# Mutating a nanobody against UPF0122 protein DWB64_02470

The target is UPF0122 protein DWB64_02470 from Eubacteriales: MIEKKLELTLLFDFYGELLTEKQEEVMSLYLIDDYGFVEIGENLSISRQAVYDKIKKSTKMLYDYEDRLGLVKRYNERQLKLMNVVSKLESLRAYQETDGLNDIIEEVQAILSL

The starting nanobody, numbered sequentially along its chain: QVQLQESGGGLVQAGGSLRLSCAASGRTSGILAVGWFRQAPGKEREFVAAVNFIEDSTYYADSVKGRFTISRDNAKNTVFLQMNSLKPEDTAVYYCAGSRWWDGVYSEEDYDYWGKGTQVTVSS

Folding the sequences together gives this model.
Amino acid sequence: MIEKKLELTLLFDFYGELLTEKQEEVMSLYLIDDYGFVEIGENLSISRQAVYDKIKKSTKMLYDYEDRLGLVKRYNERQLKLMNVVSKLESLRAYQETDGLNDIIEEVQAILSL
Amino acid sequence: QVQLQESGGGLVQAGGSLRLSCAASGRTSGILAVGWFRQAPGKEREFVAAVNFIEDSTYYADSVKGRFTISRDNAKNTVFLQMNSLKPEDTAVYYCAGSRWWDGVYSEEDYDYWGKGTQVTVSS
């Protein structure tokens, strides 16, 4: 299941700038570019063990930041609530469709995509 | 502040099956792997199986391969150990453990959180 790696990617999106530049570079190659540890080491001219150690430390830091700040948790909760609002609006539209209702649905969906 | 609670242990006849559960509560978001260990009386605790949450891969000790299956239910923060074709040698206290890392977690020192254990007894 890919849910945890997606969660780690969200943590990196929210907190990655709090990492050192080298940590951010390694994590970007792993999470965004989907490189393996060996490929990252080749790209950055460092050993596989050094890559491993950097990812491990960076991952612990990202989770520590979330423990204190909760930004990813708040984002996820907000997304679920907005998806519920869209679902209810679509049900309402099934009984009486108007241009105003379509505009509202589109605006909420645009917020979900931010 | 992480709590792990095992359940599903008990007495079973040889050849039978049991399903153990490990429920995680508290600050569980940083748990990236869960492993099962077991300790028979008078023996050292030994690795049984683990699941890596980042890559969705599973690992098994040679003694249980093909008989035990580790799985998880993300919705309930629960990891399961399905134990089939049980043997008297499988009699032990089974512990679940959680790690803040995901790769190569085969040893007790790789795990940060431990449950209290559940007894499994396999009669002949």

All structures and changes in binding described here are computed predictions, not measurements.

## 1. S29R/W102I

In the nanobody, S29 (CDR1) makes a backbone hydrogen bond to target K4, and W102 (CDR3) rests against target L8, Y30, I55 and T59. The variant ranks far lower than the starting design, which remains the current lead. The model cannot place it reliably. Isoleucine may cover too little of the tryptophan's patch, but the two mutations cannot be separated.

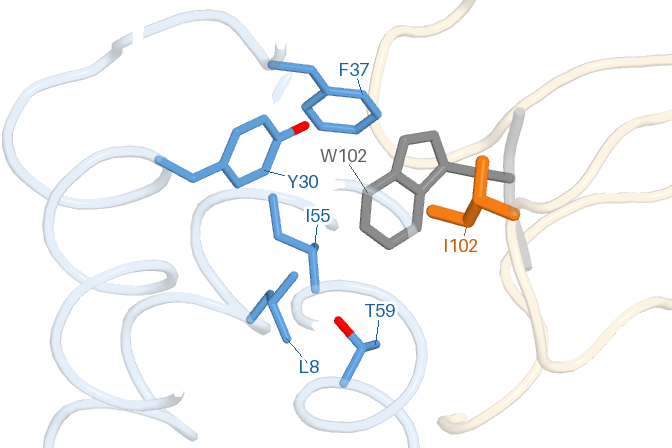
W102I overlaid on the earlier pose, with the old side chain gray, the new one orange, and target L8, Y30, F37, I55 and T59 blue. In every panel, a dashed line is a polar contact in that particular model; the text follows the consensus of the predictions, so the two can differ.

## 2. F53W

F53 in CDR2 lies against target K4. With tryptophan here, the nanobody is predicted to bind much more weakly. No convincing complex emerges; perhaps the larger ring does not fit beside the lysine.

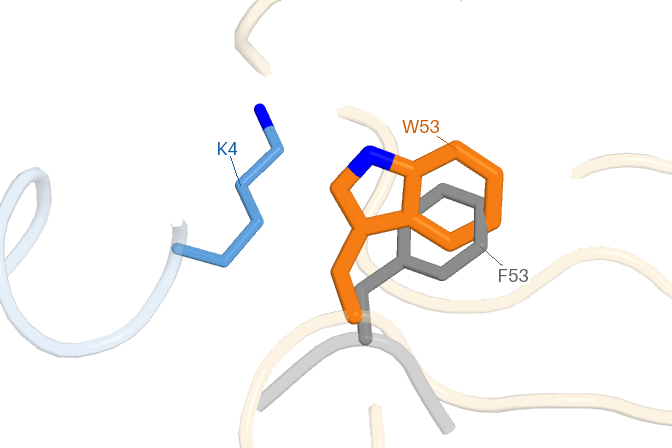
F53W overlaid on the earlier pose beside target K4.

## 3. D56S/W101R

D56 in CDR2 touches target M1. W101 in CDR3 contacts target F37, Y52, I55 and K56, and hydrogen-bonds to that tyrosine. The pair is predicted to be strongly deleterious, leaving no dependable pose. Arginine plausibly suits a largely hydrophobic patch beside a lysine poorly, though D56S may contribute.

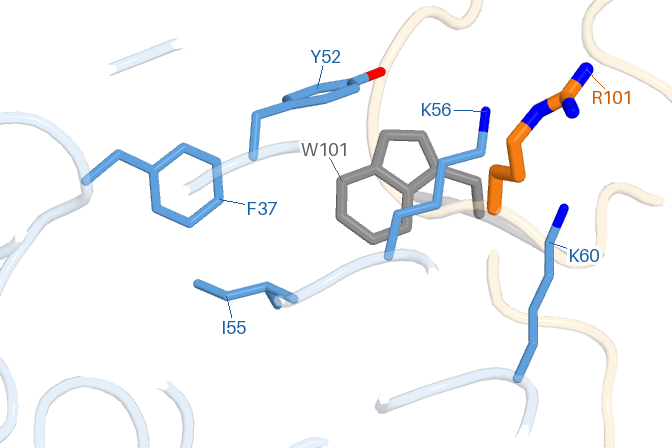
W101R on the earlier pose, with target F37, Y52, I55, K56 and K60.

## 4. G104S/E108A

Neither G104 nor E108, both in CDR3, touches the target consistently. By the model, the variant is far less likely to bind. Its placement is uncertain, and contacts do not explain the drop. A change in loop shape is one possibility.

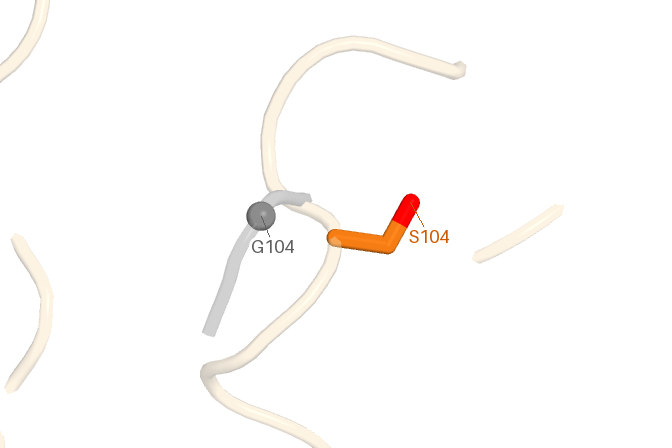
G104S on the earlier pose, with no target residue near enough to draw.

## 5. I54F

I54 in CDR2 sits against target K4 and K5. Phenylalanine ranks far lower and yields no trustworthy pose. Lysines offer hydrocarbon stems for packing, and these may accommodate isoleucine better than a broad ring.

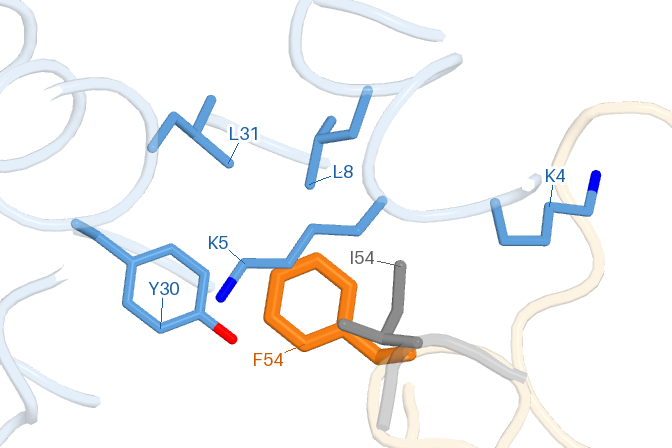
I54F on the earlier pose, among target K4, K5, L8, Y30 and L31.

## 6. I54L/E108A

I54, next to target K4 and K5, becomes its isomer leucine, while E108, with no steady contact, becomes alanine. Predicted binding is much weaker, and the complex is unresolved. Branching at position 54 may matter, but E108A also appears in variant 4 and could be responsible.

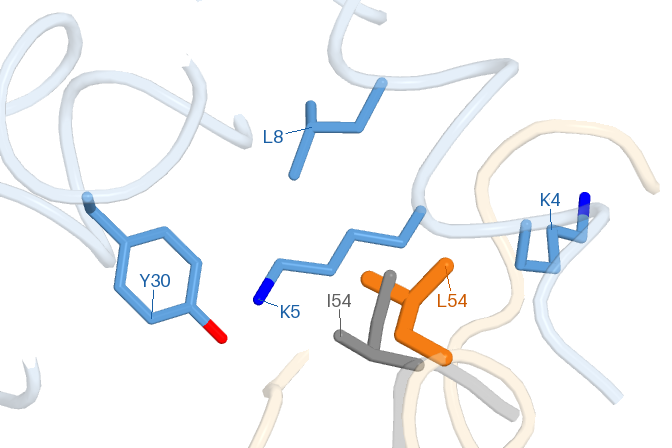
I54L on the earlier pose, near target K4, K5, L8 and Y30.

## 7. S29D

S29, with its backbone hydrogen bond to target K4, now changes alone. The mutation is predicted to be strongly deleterious, with no settled binding mode. A backbone bond could in principle survive substitution, so repulsion from nearby target E66 and D67 may be the cause.

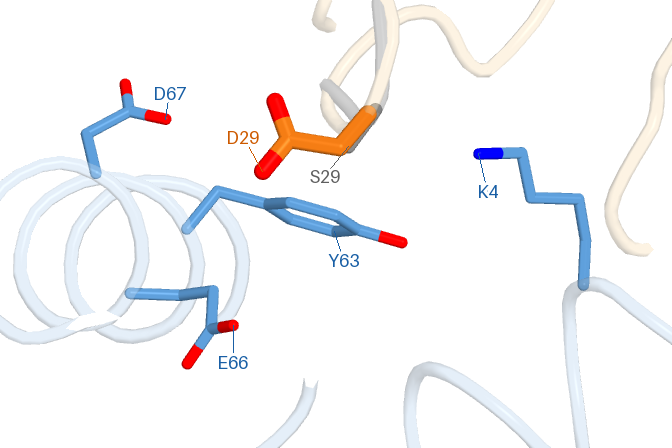
S29D on the earlier pose, with target K4, Y63, E66 and D67.

## 8. L32V

L32 in CDR1 leans on target Y63. Valine makes the nanobody far less likely to bind, by the model. There is no reliable structure to inspect, but the shorter side chain may fail to reach the ring.

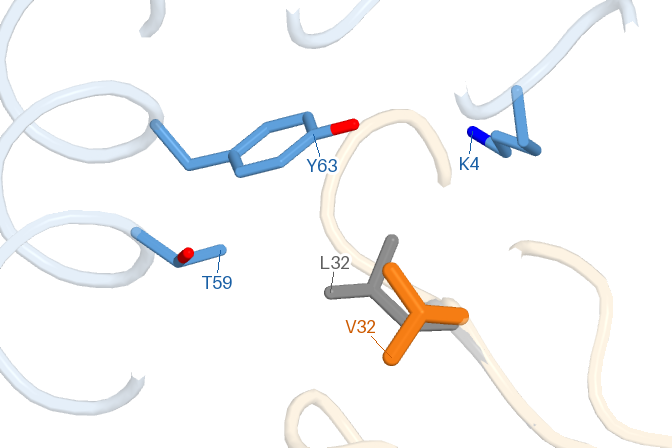
L32V on the earlier pose, near target K4, T59 and Y63.

## 9. G30L

G30 in CDR1 only grazes target Y63. The variant ranks far lower, so the starting design is still the current lead. The model finds no firm placement. Leucine may crowd the target or disfavor a backbone conformation that glycine allows.

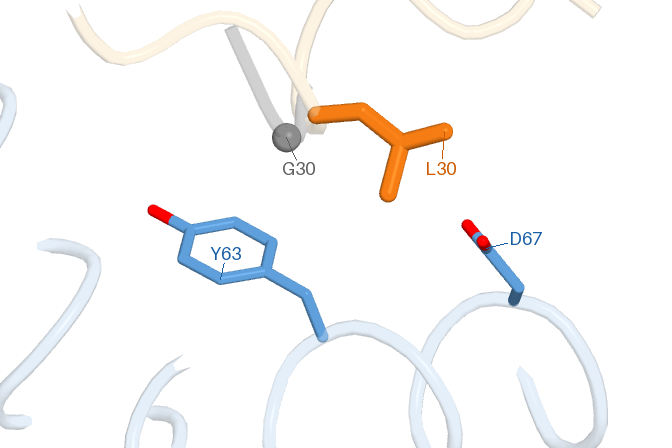
G30L on the earlier pose, beside target Y63 and D67.

## 10. R27N/W101F

R27 in CDR1 makes marginal contact with target D67. W101 lies against target F37, Y52, I55 and K56, with a hydrogen bond to Y52. This variant is predicted to bind much more tightly and becomes the current lead.

N27 hydrogen-bonds to target D67. F101 keeps target Y52, I55 and K56, giving up F37 and the hydrogen bond. Its neighbors gain contacts: W102 reaches target F37, while D103 meets target Y52 and forms a salt bridge with target R48. The smaller ring may let CDR3 settle more closely, though neither mutation is tested alone.

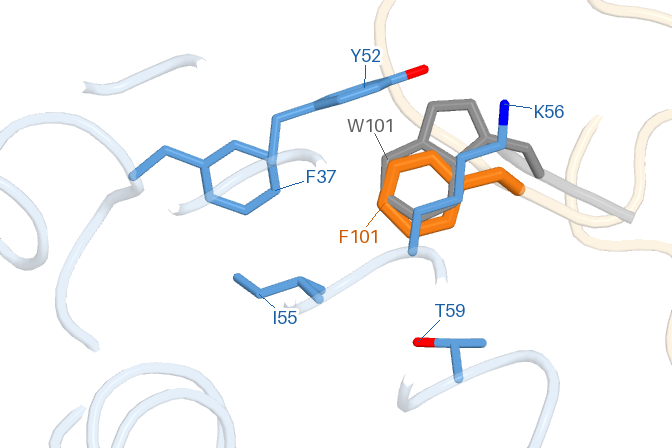
W101F with target F37, Y52, I55, K56 and T59.

## 11. F101N

In the current lead, F101 contacts target Y52, I55 and K56. Asparagine is predicted to be strongly deleterious. No credible pose results, probably because a small polar amide cannot replace the ring's nonpolar surface.

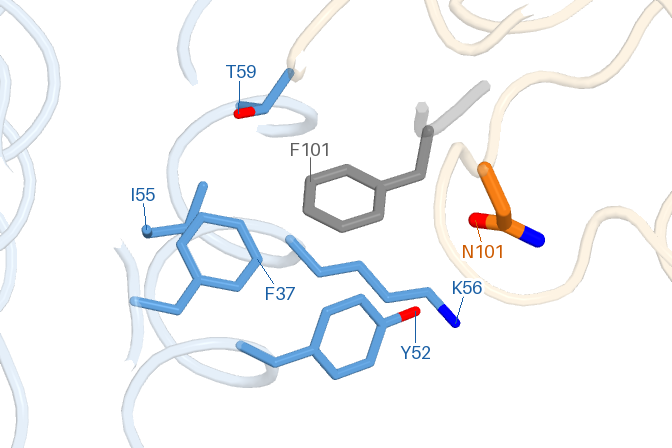
F101N with target F37, Y52, I55, K56 and T59.

## 12. E55Y

E55 in CDR2 forms a salt bridge with target K5 and a hydrogen bond with target Y30. Tyrosine ranks far lower than the current lead. It keeps the hydrogen bond but loses the salt bridge, a likely cause of the drop. Neighboring I54 also loses contact with target L8 and Y30. Nanobody R100 no longer sits near the like charge of target K60, but any relief is evidently insufficient.

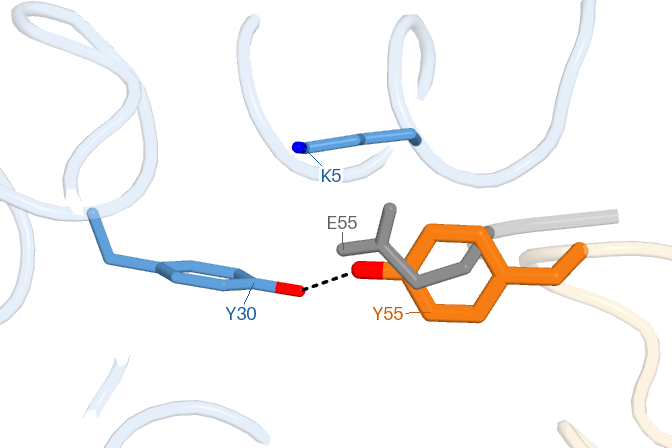
E55Y beside target K5 and Y30.

## 13. R100K

R100 in CDR3 holds its positive charge close to target K60. Lysine is predicted to be beneficial and joins R27N/W101F in the current lead. K100 brushes target T59 and is no longer close to target K60. Since the charge is unchanged, the gain may come from positioning it with less repulsion. Nanobody I54 loses target L8 here too, so that contact appears dispensable.

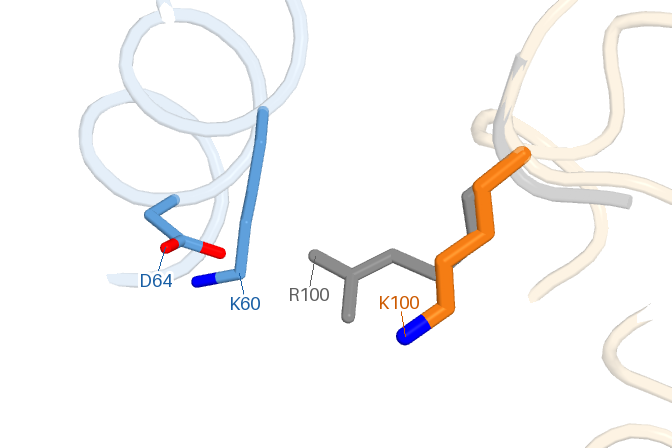
R100K with target K60 and D64.

## 14. F101M

F101 now nestles among target F37, Y52, I55, K56 and T59. The methionine variant is predicted to bind much more weakly and has no well-defined pose. Hydrophobicity alone seems insufficient; a flat, rigid ring may fit the target's aromatic residues better than a flexible chain.

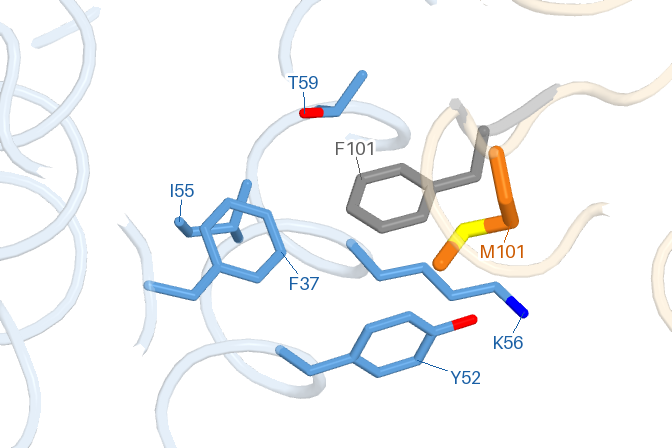
F101M on the earlier pose, among target F37, Y52, I55, K56 and T59.

## 15. L32V/D103R

L32 touches target Y63, while D103 contacts target F37 and Y52 and pairs with target R48. By the model, binding becomes far less likely, and the arrangement is uncertain. Arginine would face a like charge, but L32V was already deleterious alone, so the cost of the charge reversal is unknown.

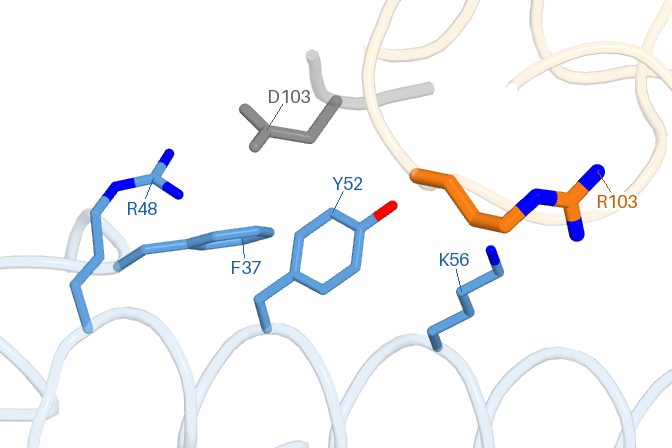
D103R on the earlier pose, with target F37, R48, Y52 and K56.

## 16. N27D

In the current lead, N27 touches target D67 only lightly. Aspartate ranks far lower and gives no reliable complex. Because the two side chains are nearly the same size, repulsion from target D67 is a reasonable inference.

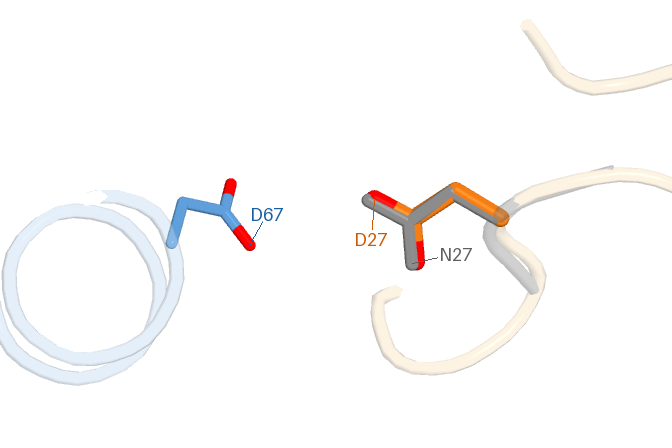
N27D on the earlier pose, beside target D67.

## 17. S29D/I54V

S29 retains its backbone hydrogen bond to target K4, and I54 contacts target K4, K5 and Y30. Together the mutations are predicted to be strongly deleterious, with no clear docking geometry. Valine may lose some packing, but S29D could account for the result, as variant 7 suggests.

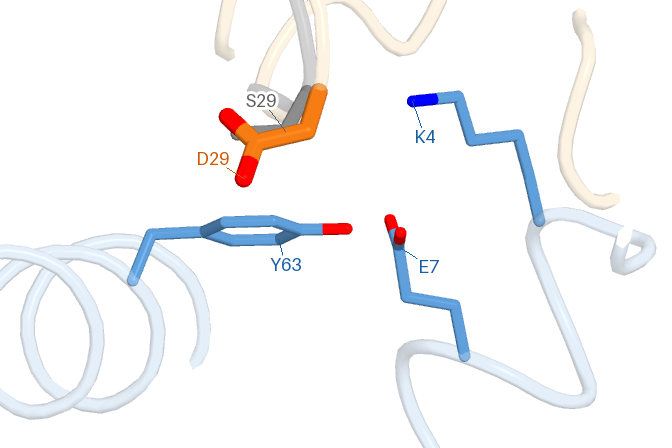
S29D on the earlier pose, near target K4, E7 and Y63.

## 18. W102V

W102 spans target L8, Y30, F37, I55 and T59 and hydrogen-bonds to Y30. With valine, the nanobody is predicted to bind much more weakly and cannot be placed with confidence. Valine has no side-chain hydrogen-bond donor and probably leaves much of this patch uncovered.

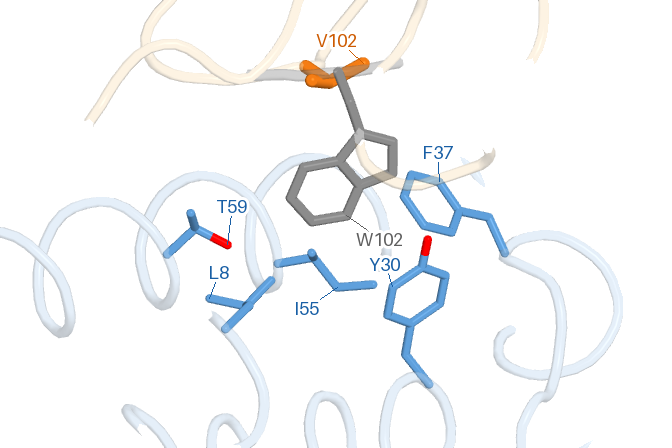
W102V on the earlier pose, among target L8, Y30, F37, I55 and T59.

## 19. F53L/F101L

F53 rests on target K4, and F101 on target F37, Y52, I55, K56 and T59. Replacing both rings with leucine ranks far lower, leaving the current lead unchanged. The pose is unreliable. The result fits a preference for a ring at position 101, although F53L may share the blame.

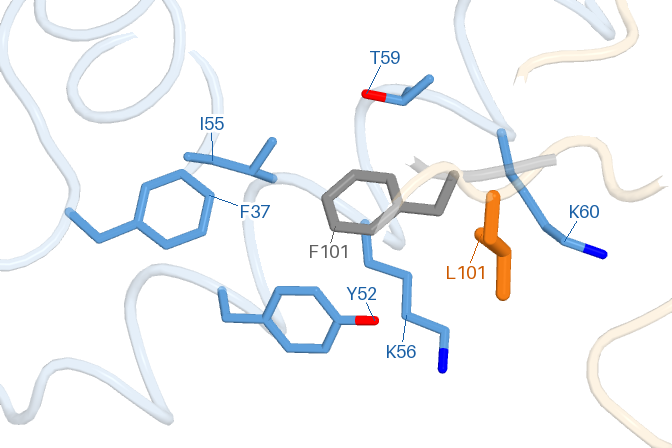
F101L with target F37, Y52, I55, K56, T59 and K60.

## What this target wants from a binder

The best design is R27N/R100K/W101F, which ranks far higher than the start and has a moderately confident predicted interface: QVQLQESGGGLVQAGGSLRLSCAASGNTSGILAVGWFRQAPGKEREFVAAVNFIEDSTYYADSVKGRFTISRDNAKNTVFLQMNSLKPEDTAVYYCAGSKFWDGVYSEEDYDYWGKGTQVTVSS

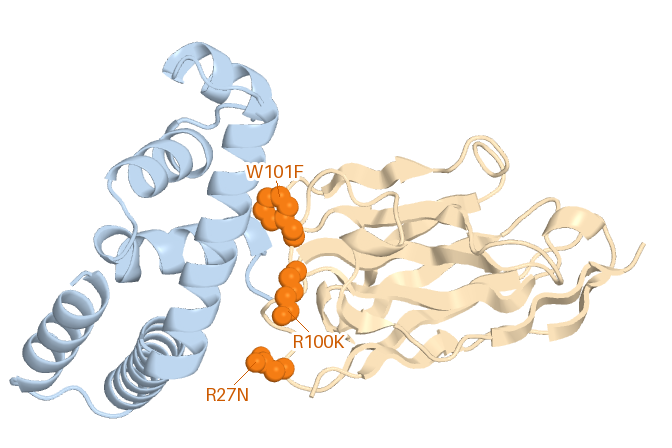
The final complex, with the target pale blue, the nanobody pale orange, and side chains that differ from the start as orange spheres.

The predictions favor an aromatic pair in CDR3 against the target's helices. F101 covers target F37, Y52, I55, K56 and T59, while W102 shares part of that patch and extends to target L8 and Y30. Acidic residues flank the pair, with D103 meeting target R48 and E55 meeting target K5, though only E55 is tested alone. At position 100, lysine is preferred to arginine.

Around target K4, K5 and Y63, the model favors keeping the nanobody's small S29 and G30, aliphatic L32 and I54, and aromatic F53. Near target D67, neutral N27 is preferred to aspartate.

The predictions argue against asparagine or methionine at nanobody position 101, a small side chain at 102, negative charge at 27 or 29, a shorter side chain at 32, and extra bulk at 30, 53 or 54.